Fitting a nanobody to holo-[acyl-carrier-protein] synthase

How does a binder sit against oily and charged side chains at once? This largely helical site on holo-[acyl-carrier-protein] synthase from Chlorobiaceae mixes phenylalanines and isoleucines, which favor burial, with arginines and acids, which give up water reluctantly. All structures and changes in binding described here are computed, not measured.

The target sequence: MEIGVDIVEIARIRSSYDRFGEAFMKKILTSAEMAQCLSKPDPVASLAGRFAAKEAVSKALGTGIAKGLTWHSIEVLNDETGKPCVSVYAPSFSGRVSISISHDRYSAVAMALFEPR

The starting nanobody: QVQLVESGGALVQPGGSLRLSCAASGFTFGRNDARWYRQAPGKEREWVAGIEGIVGLTSYEDSVEGRFTISRDDARNTVYLQMNSLKPEDTAVYYCTKPKDETFWNDEDEYWGQGTQVTVSS

Co-folded model of the target and the binder:
Amino acid sequence: MEIGVDIVEIARIRSSYDRFGEAFMKKILTSAEMAQCLSKPDPVASLAGRFAAKEAVSKALGTGIAKGLTWHSIEVLNDETGKPCVSVYAPSFSGRVSISISHDRYSAVAMALFEPR
Amino acid sequence: QVQLVESGGALVQPGGSLRLSCAASGFTFGRNDARWYRQAPGKEREWVAGIEGIVGLTSYEDSVEGRFTISRDDARNTVYLQMNSLKPEDTAVYYCTKPKDETFWNDEDEYWGQGTQVTVSS
Repeated sequence: MEIGVDIVEIARIRSSYDRFGEAFMKKILTSAEMAQCLSKPDPVASLAGRFAAKEAVSKALGTGIAKGLTWHSIEVLNDETGKPCVSVYAPSFSGRVSISISHDRYSAVAMALFEPR
Repeated sequence: QVQLVESGGALVQPGGSLRLSCAASGFTFGRNDARWYRQAPGKEREWVAGIEGIVGLTSYEDSVEGRFTISRDDARNTVYLQMNSLKPEDTAVYYCTKPKDETFWNDEDEYWGQGTQVTVSS
């Protein structure tokens, strides 16, 4: 098993979102993820959480966002109960990834657990 | 200690090109924004270009858009400004900056380099 963790300051994400809007979101999120984030009154906290989750996954896989793993290769969507679920679409990915996301007013943190096959 | 060192300034003919470099020490650019400013003699310092630290989106002052390109090389911990189609009005000292704590909303909290002189002679 491999663990990845990432923490990001929400104000940092807000600064980029305020300047670039949806263009910034598109760099990080799939269309489905954007739809979920934009459905919120303040989408920046949701965006920060997903950013942290994707970073955590990339660390757990040992590559970072590189080597066939792109921002869009990792998809974090809430199920009908609101629980975040992750899917990884990368050429050599084999195994299971689980995530947890939390945030307060200042920071978003995410943890990923990678269980190789 | 944080240091930013600009280089690459030179005298060039109108229409020429230069690449400025900004090497950082004492920190890594990482997720930090980086910006280029310039100041012509007797004028106020003006923003030229920026690159945001999360996904690398860029922005430019209207007068340089299409001619200048900001970029970064994380392996070299260096930010660049590629300047093409240079004009006499681009003559200035160019400064590289970064915010101290990502609370970069005011200039008092930025780190600044010494500047590098770019001269475009007619």

Numbering runs sequentially along each chain, without an antibody scheme. In the starting binder, CDR1 supplies charge pairs: R31 meets the target's D6 and E55, and D33 meets its R12 and R19. CDR2 lies across the target's F20, F24 and F51, while CDR3 reaches its R12. Each variant is made from the current lead, initially this starting design, and compared with it.

What happens with L57->W in CDR2 and D101->H in CDR3? The pair is predicted to impair binding severely. Binder L57 rests against the target's F20, F24 and K27, whereas D101 has no lasting contact. The variant cannot be placed reliably on the target. Tryptophan may be too bulky here, but the swaps cannot be judged separately.

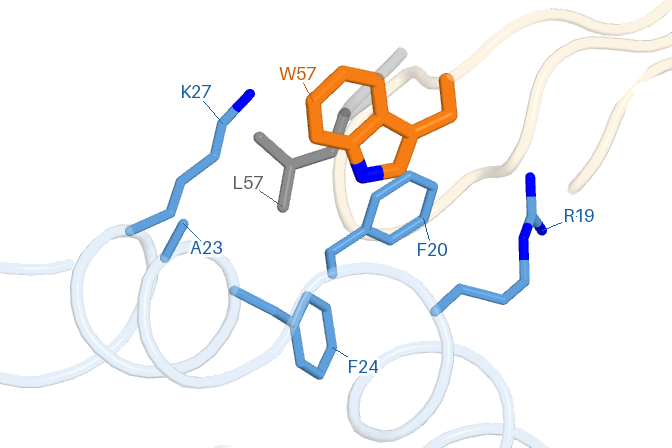
L57->W near target F20, F24 and K27, with the old side chain gray, the new one orange and target residues blue. Here and below, any dashes link polar atoms that lie close in one sampled model; the text follows the consensus of the predictions, so the two can differ.

How about E52->G in CDR2 with F104->K in CDR3? This variant is predicted to bind far more weakly, and its position is uncertain. Binder E52 hydrogen-bonds to the target's S16 and leans on its F20 and F24, while binder F104 only grazes target R12. Glycine has no side chain to keep those contacts, making it the likelier cause.

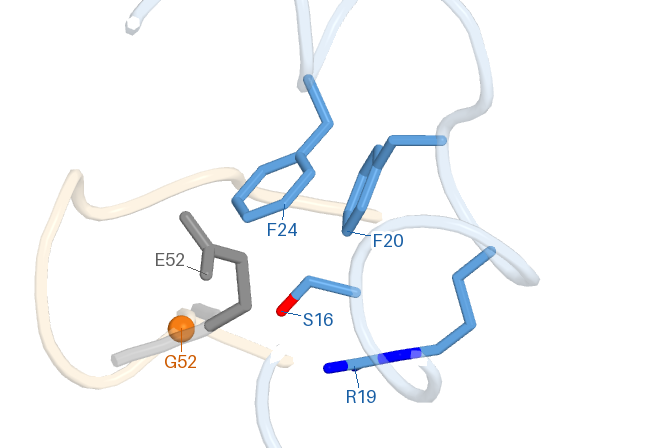
E52->G beside target S16, F20 and F24, with the variant laid onto the earlier design's pose.

What does D33->G do in CDR1? It is predicted to diminish binding sharply. The salt bridges to target R12 and R19 go, and no dependable binding arrangement emerges. Glycine may also loosen the loop.

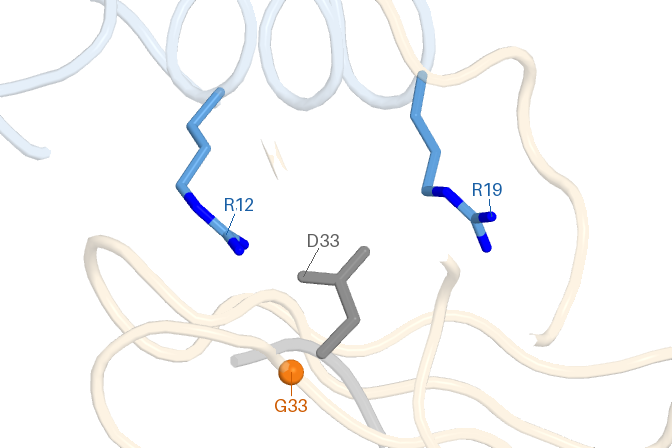
D33->G with target R12 and R19.

And D33->N? Predicted binding is about the same, so the current lead stays. Asparagine makes no steady contact with the target, which suggests that the salt bridges to R12 and R19 are dispensable. It does resemble aspartate in size and shape, so glycine's problem is more plausibly one of loop structure than of charge.

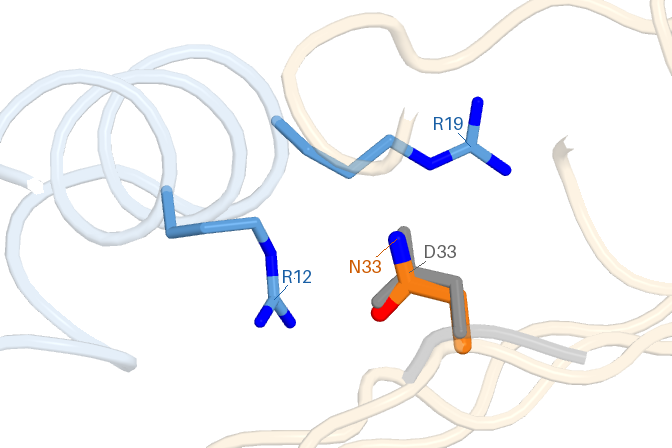
D33->N with target R12 and R19.

What comes of E102->Q and W105->Y, both in CDR3? Together they are predicted to improve binding, and the variant becomes the current lead. Glutamine still lies against target R12 but gives up glutamate's salt bridge. Binder W105 brushes target A11, while its replacement has no regular partner in this model. These contacts do not explain the gain, and neither swap can claim it alone.

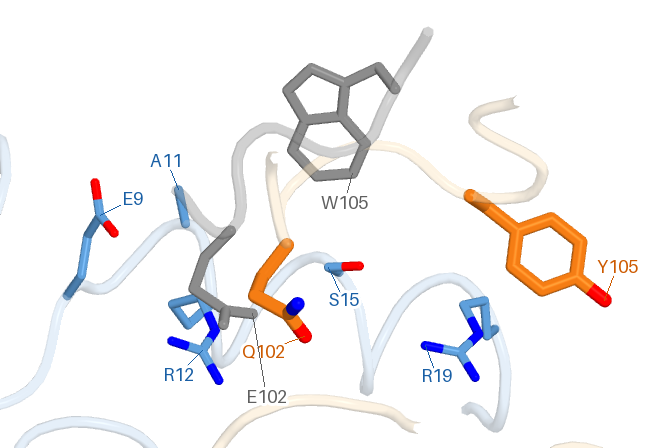
E102->Q and W105->Y near target A11, R12, S15 and R19.

How does V55->W in CDR2 fare? It is predicted to impair binding greatly. Valine nestles among the target's F24, K27 and I28, and with tryptophan the binder finds no convincing position. The large double ring probably exceeds the available space.

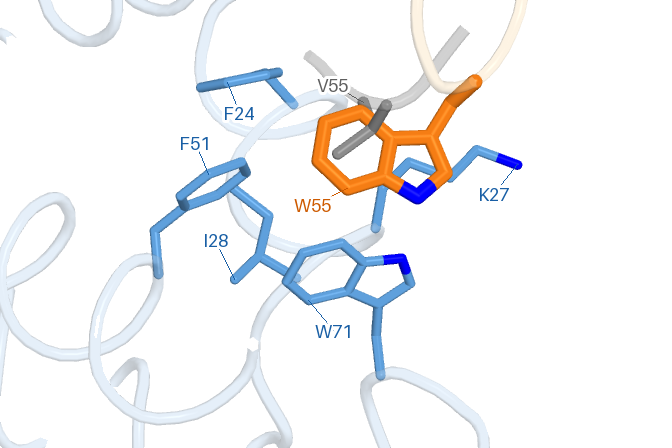
V55->W among target F24, K27, I28 and W71.

What about I54->L next door? The variant is predicted to bind more tightly and takes over as the current lead. In the preceding lead, isoleucine touches the target's I13, F24 and F51. Leucine keeps these and adds target R12, which binder T103 now meets too. Moving the side chain's branch point seems to refine the fit while preserving size and hydrophobicity.

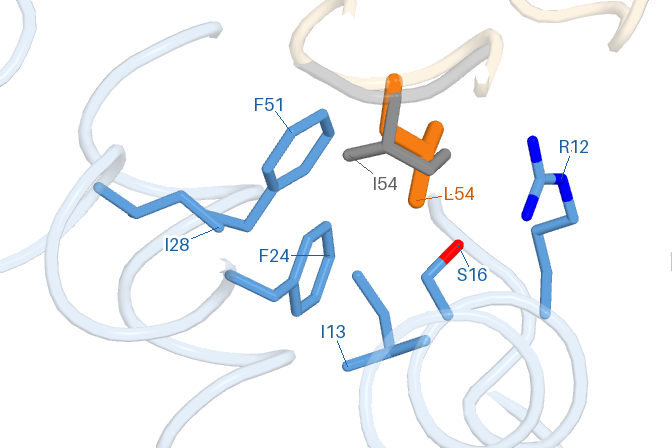
I54->L among target R12, I13, F24 and F51.

What if CDR2 takes L54->Y and L57->F? These swaps are predicted to diminish binding heavily, leaving no trustworthy pose. Binder L54 fits against the target's R12, I13, F24 and F51, and L57 against its F20 and F24. Aromatic rings could suit such neighbors chemically, so the trouble may be the bulk and rigidity of either or both.

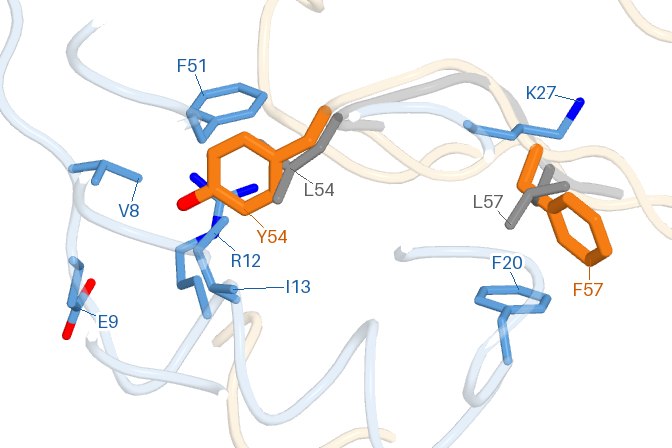
L54->Y and L57->F near target R12, I13, F20 and F51.

Does L57->I make a difference? It leaves predicted binding essentially unchanged and is not carried forward. Isoleucine retains leucine's contacts with target F20 and F24 and also reaches K27. Either branched hydrocarbon appears to cover this patch adequately.

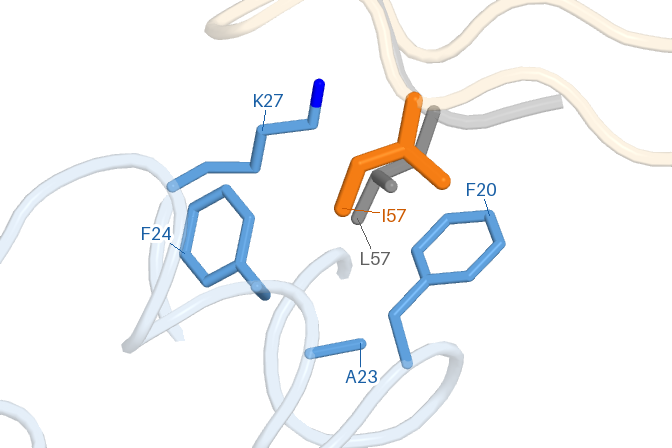
L57->I beside target F20, F24 and K27.

Back in CDR1, what does D33->Y bring? The binder is predicted to bind much more weakly. Aspartate's pairing with target R12 and R19 disappears, and the complex is no longer well defined. Since asparagine loses those bridges without penalty, tyrosine's size is the more likely problem.

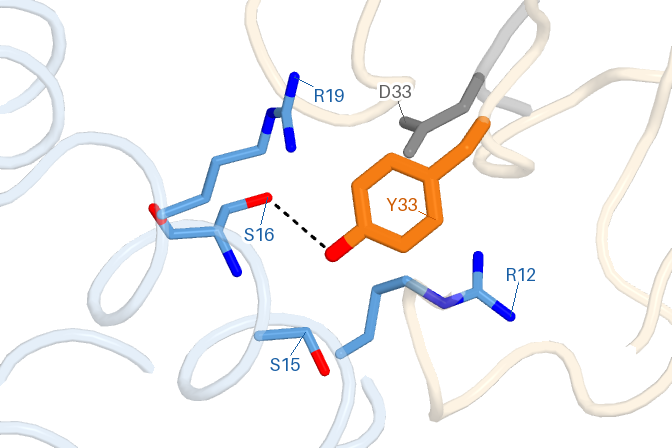
D33->Y near target R12, S15, S16 and R19.

What is the effect of T58->Q in CDR2? Predicted binding holds level, and the current lead keeps threonine. Both residues merely skim target F20, so this position probably contributes little to the interface.

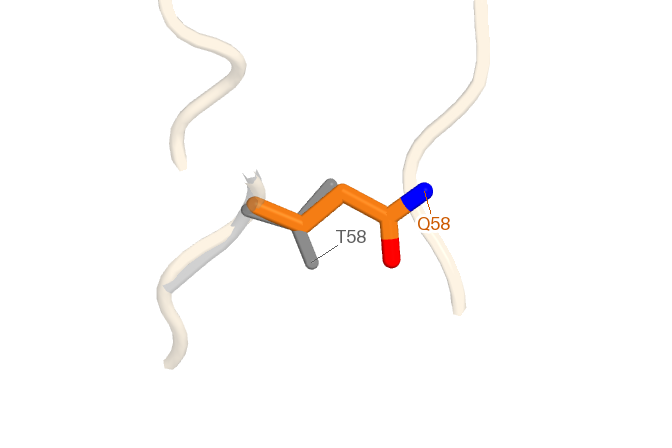
T58->Q, with no target residue close enough to be drawn.

How do L54->E and V55->M work together? They are predicted to impair binding drastically, with no clear docking position. Binder L54 and V55 cover a hydrophobic patch that includes the target's I13, F24, I28 and F51. Burying glutamate's charge there should be costly, though the longer methionine could also contribute.

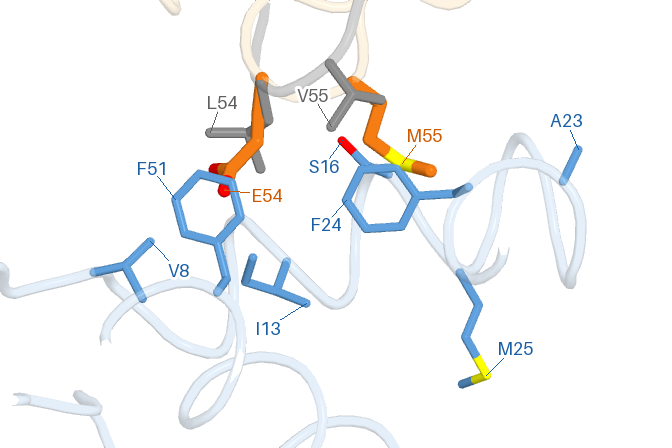
L54->E and V55->M near target I13, F24 and F51, with the variant laid onto the earlier design's pose.

And L54->D combined with T103->Y in CDR3? This variant is predicted to bind far more weakly, and its contacts cannot be assigned with confidence. Aspartate would bring a charge to leucine's place beside target I13, F24 and F51. Tyrosine might also crowd the target's E9, A11 and R12, where threonine sits, so the blame cannot be divided.

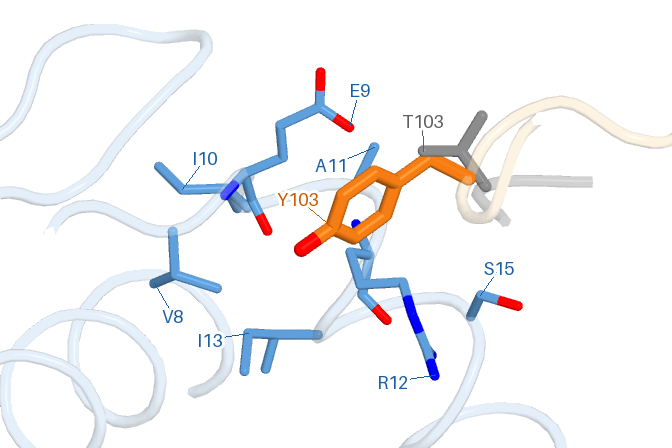
T103->Y near target E9, A11 and R12, with the variant laid onto the earlier design's pose.

What follows from Q102->D in CDR3? No appreciable change in binding is predicted, and glutamine stays. Contact with target R12 becomes marginal, and binder R31 now lies near the like-charged target K59. An acid at this position evidently brings no automatic benefit from the neighboring arginine.

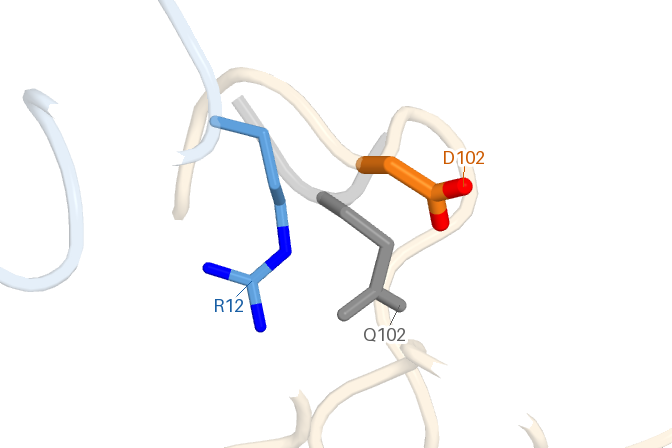
Q102->D with target R12.

What does F104->K do by itself? It is predicted to boost binding and joins the current lead. Phenylalanine has no persistent target contact in the preceding lead, and lysine only brushes target S15, so contacts explain little. Lysine may simply suit a water-facing position better. The result also points to E52->G as the damaging half of the earlier pair, although that variant had a different background.

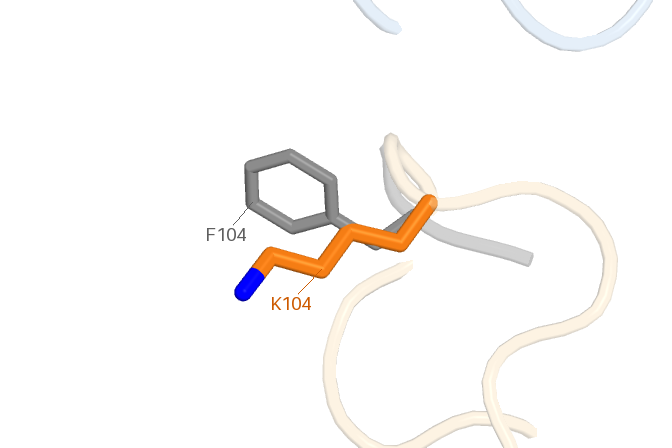
F104->K, with no target residue close enough to be drawn.

How does V55->W behave in this updated binder? Again it is predicted to diminish binding steeply, and no reliable pose remains. Valine here contacts the target's W71 as well as F24, K27 and I28. Seeing the same result in two backgrounds strengthens the case for a size limit.

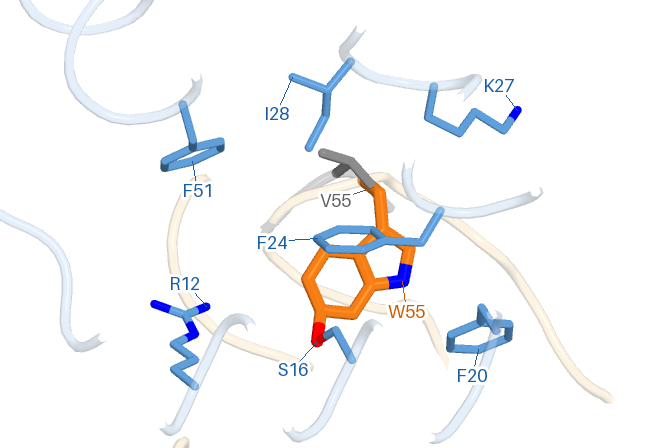
V55->W near target F24, K27, I28 and F51.

What about R31->F in CDR1 with L57->Y in CDR2? The combination is predicted to impair binding severely. Binder R31 normally forms salt bridges with the target's D6 and E55, hydrogen-bonds to its I7 backbone and rests on its F51. The variant docks differently, with F31 against target F20, A23 and K27. Binder residue 57 leaves target F20 and F24 to hydrogen-bond with E55 and touch G64 and I65. Losing the arginine's network plausibly drives the shift, but neither swap is tested alone.

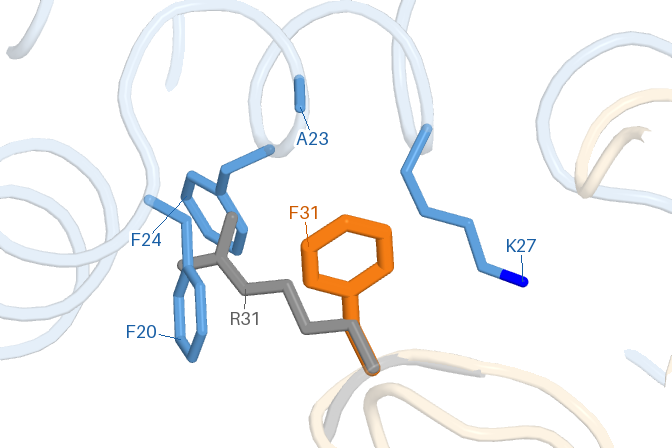
R31->F near target F20, A23 and K27, with the old binder laid onto the variant's pose.

The best design overall carries I54->L, E102->Q, F104->K and W105->Y. It has a confidently modelled interface and is predicted to bind much more tightly than the start.

Its sequence: QVQLVESGGALVQPGGSLRLSCAASGFTFGRNDARWYRQAPGKEREWVAGIEGLVGLTSYEDSVEGRFTISRDDARNTVYLQMNSLKPEDTAVYYCTKPKDQTKYNDEDEYWGQGTQVTVSS

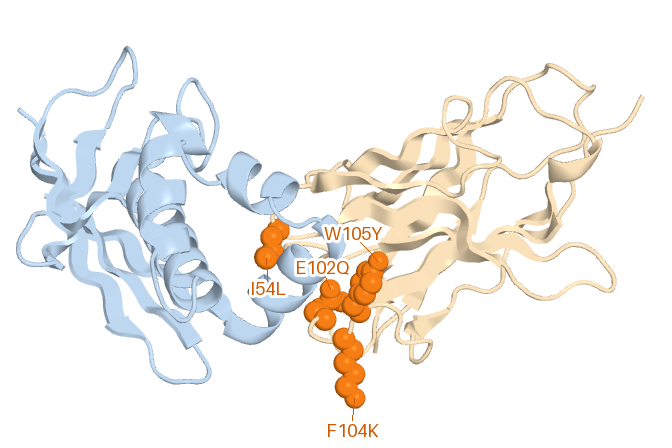
The whole final complex, with the target pale blue, the binder pale orange and side chains that differ from the start as orange spheres.

The predictions favor a compact hydrophobic center with polar contacts around it. In the binder's CDR2, that means leucine at 54 against target I13, F24 and F51, valine at 55 against target F24, K27, I28 and W71, and leucine or isoleucine at 57 over target F20 and F24. Binder R31, paired with target D6 and E55, looks worth keeping. So does binder E52, which in the final model bonds to target R12 and S16, though neither position is changed in isolation. Binder position 33 suits a small polar residue, aspartate or asparagine. CDR3 touches more lightly, and the models prefer lysine at 104 along with the pairing of Q102 and Y105.

The predictions argue against tryptophan at binder position 55 and glycine or tyrosine at 33. On the less direct evidence of paired swaps, they also discourage acids at 54, aromatic rings at 31, 54 or 57, and glycine at 52.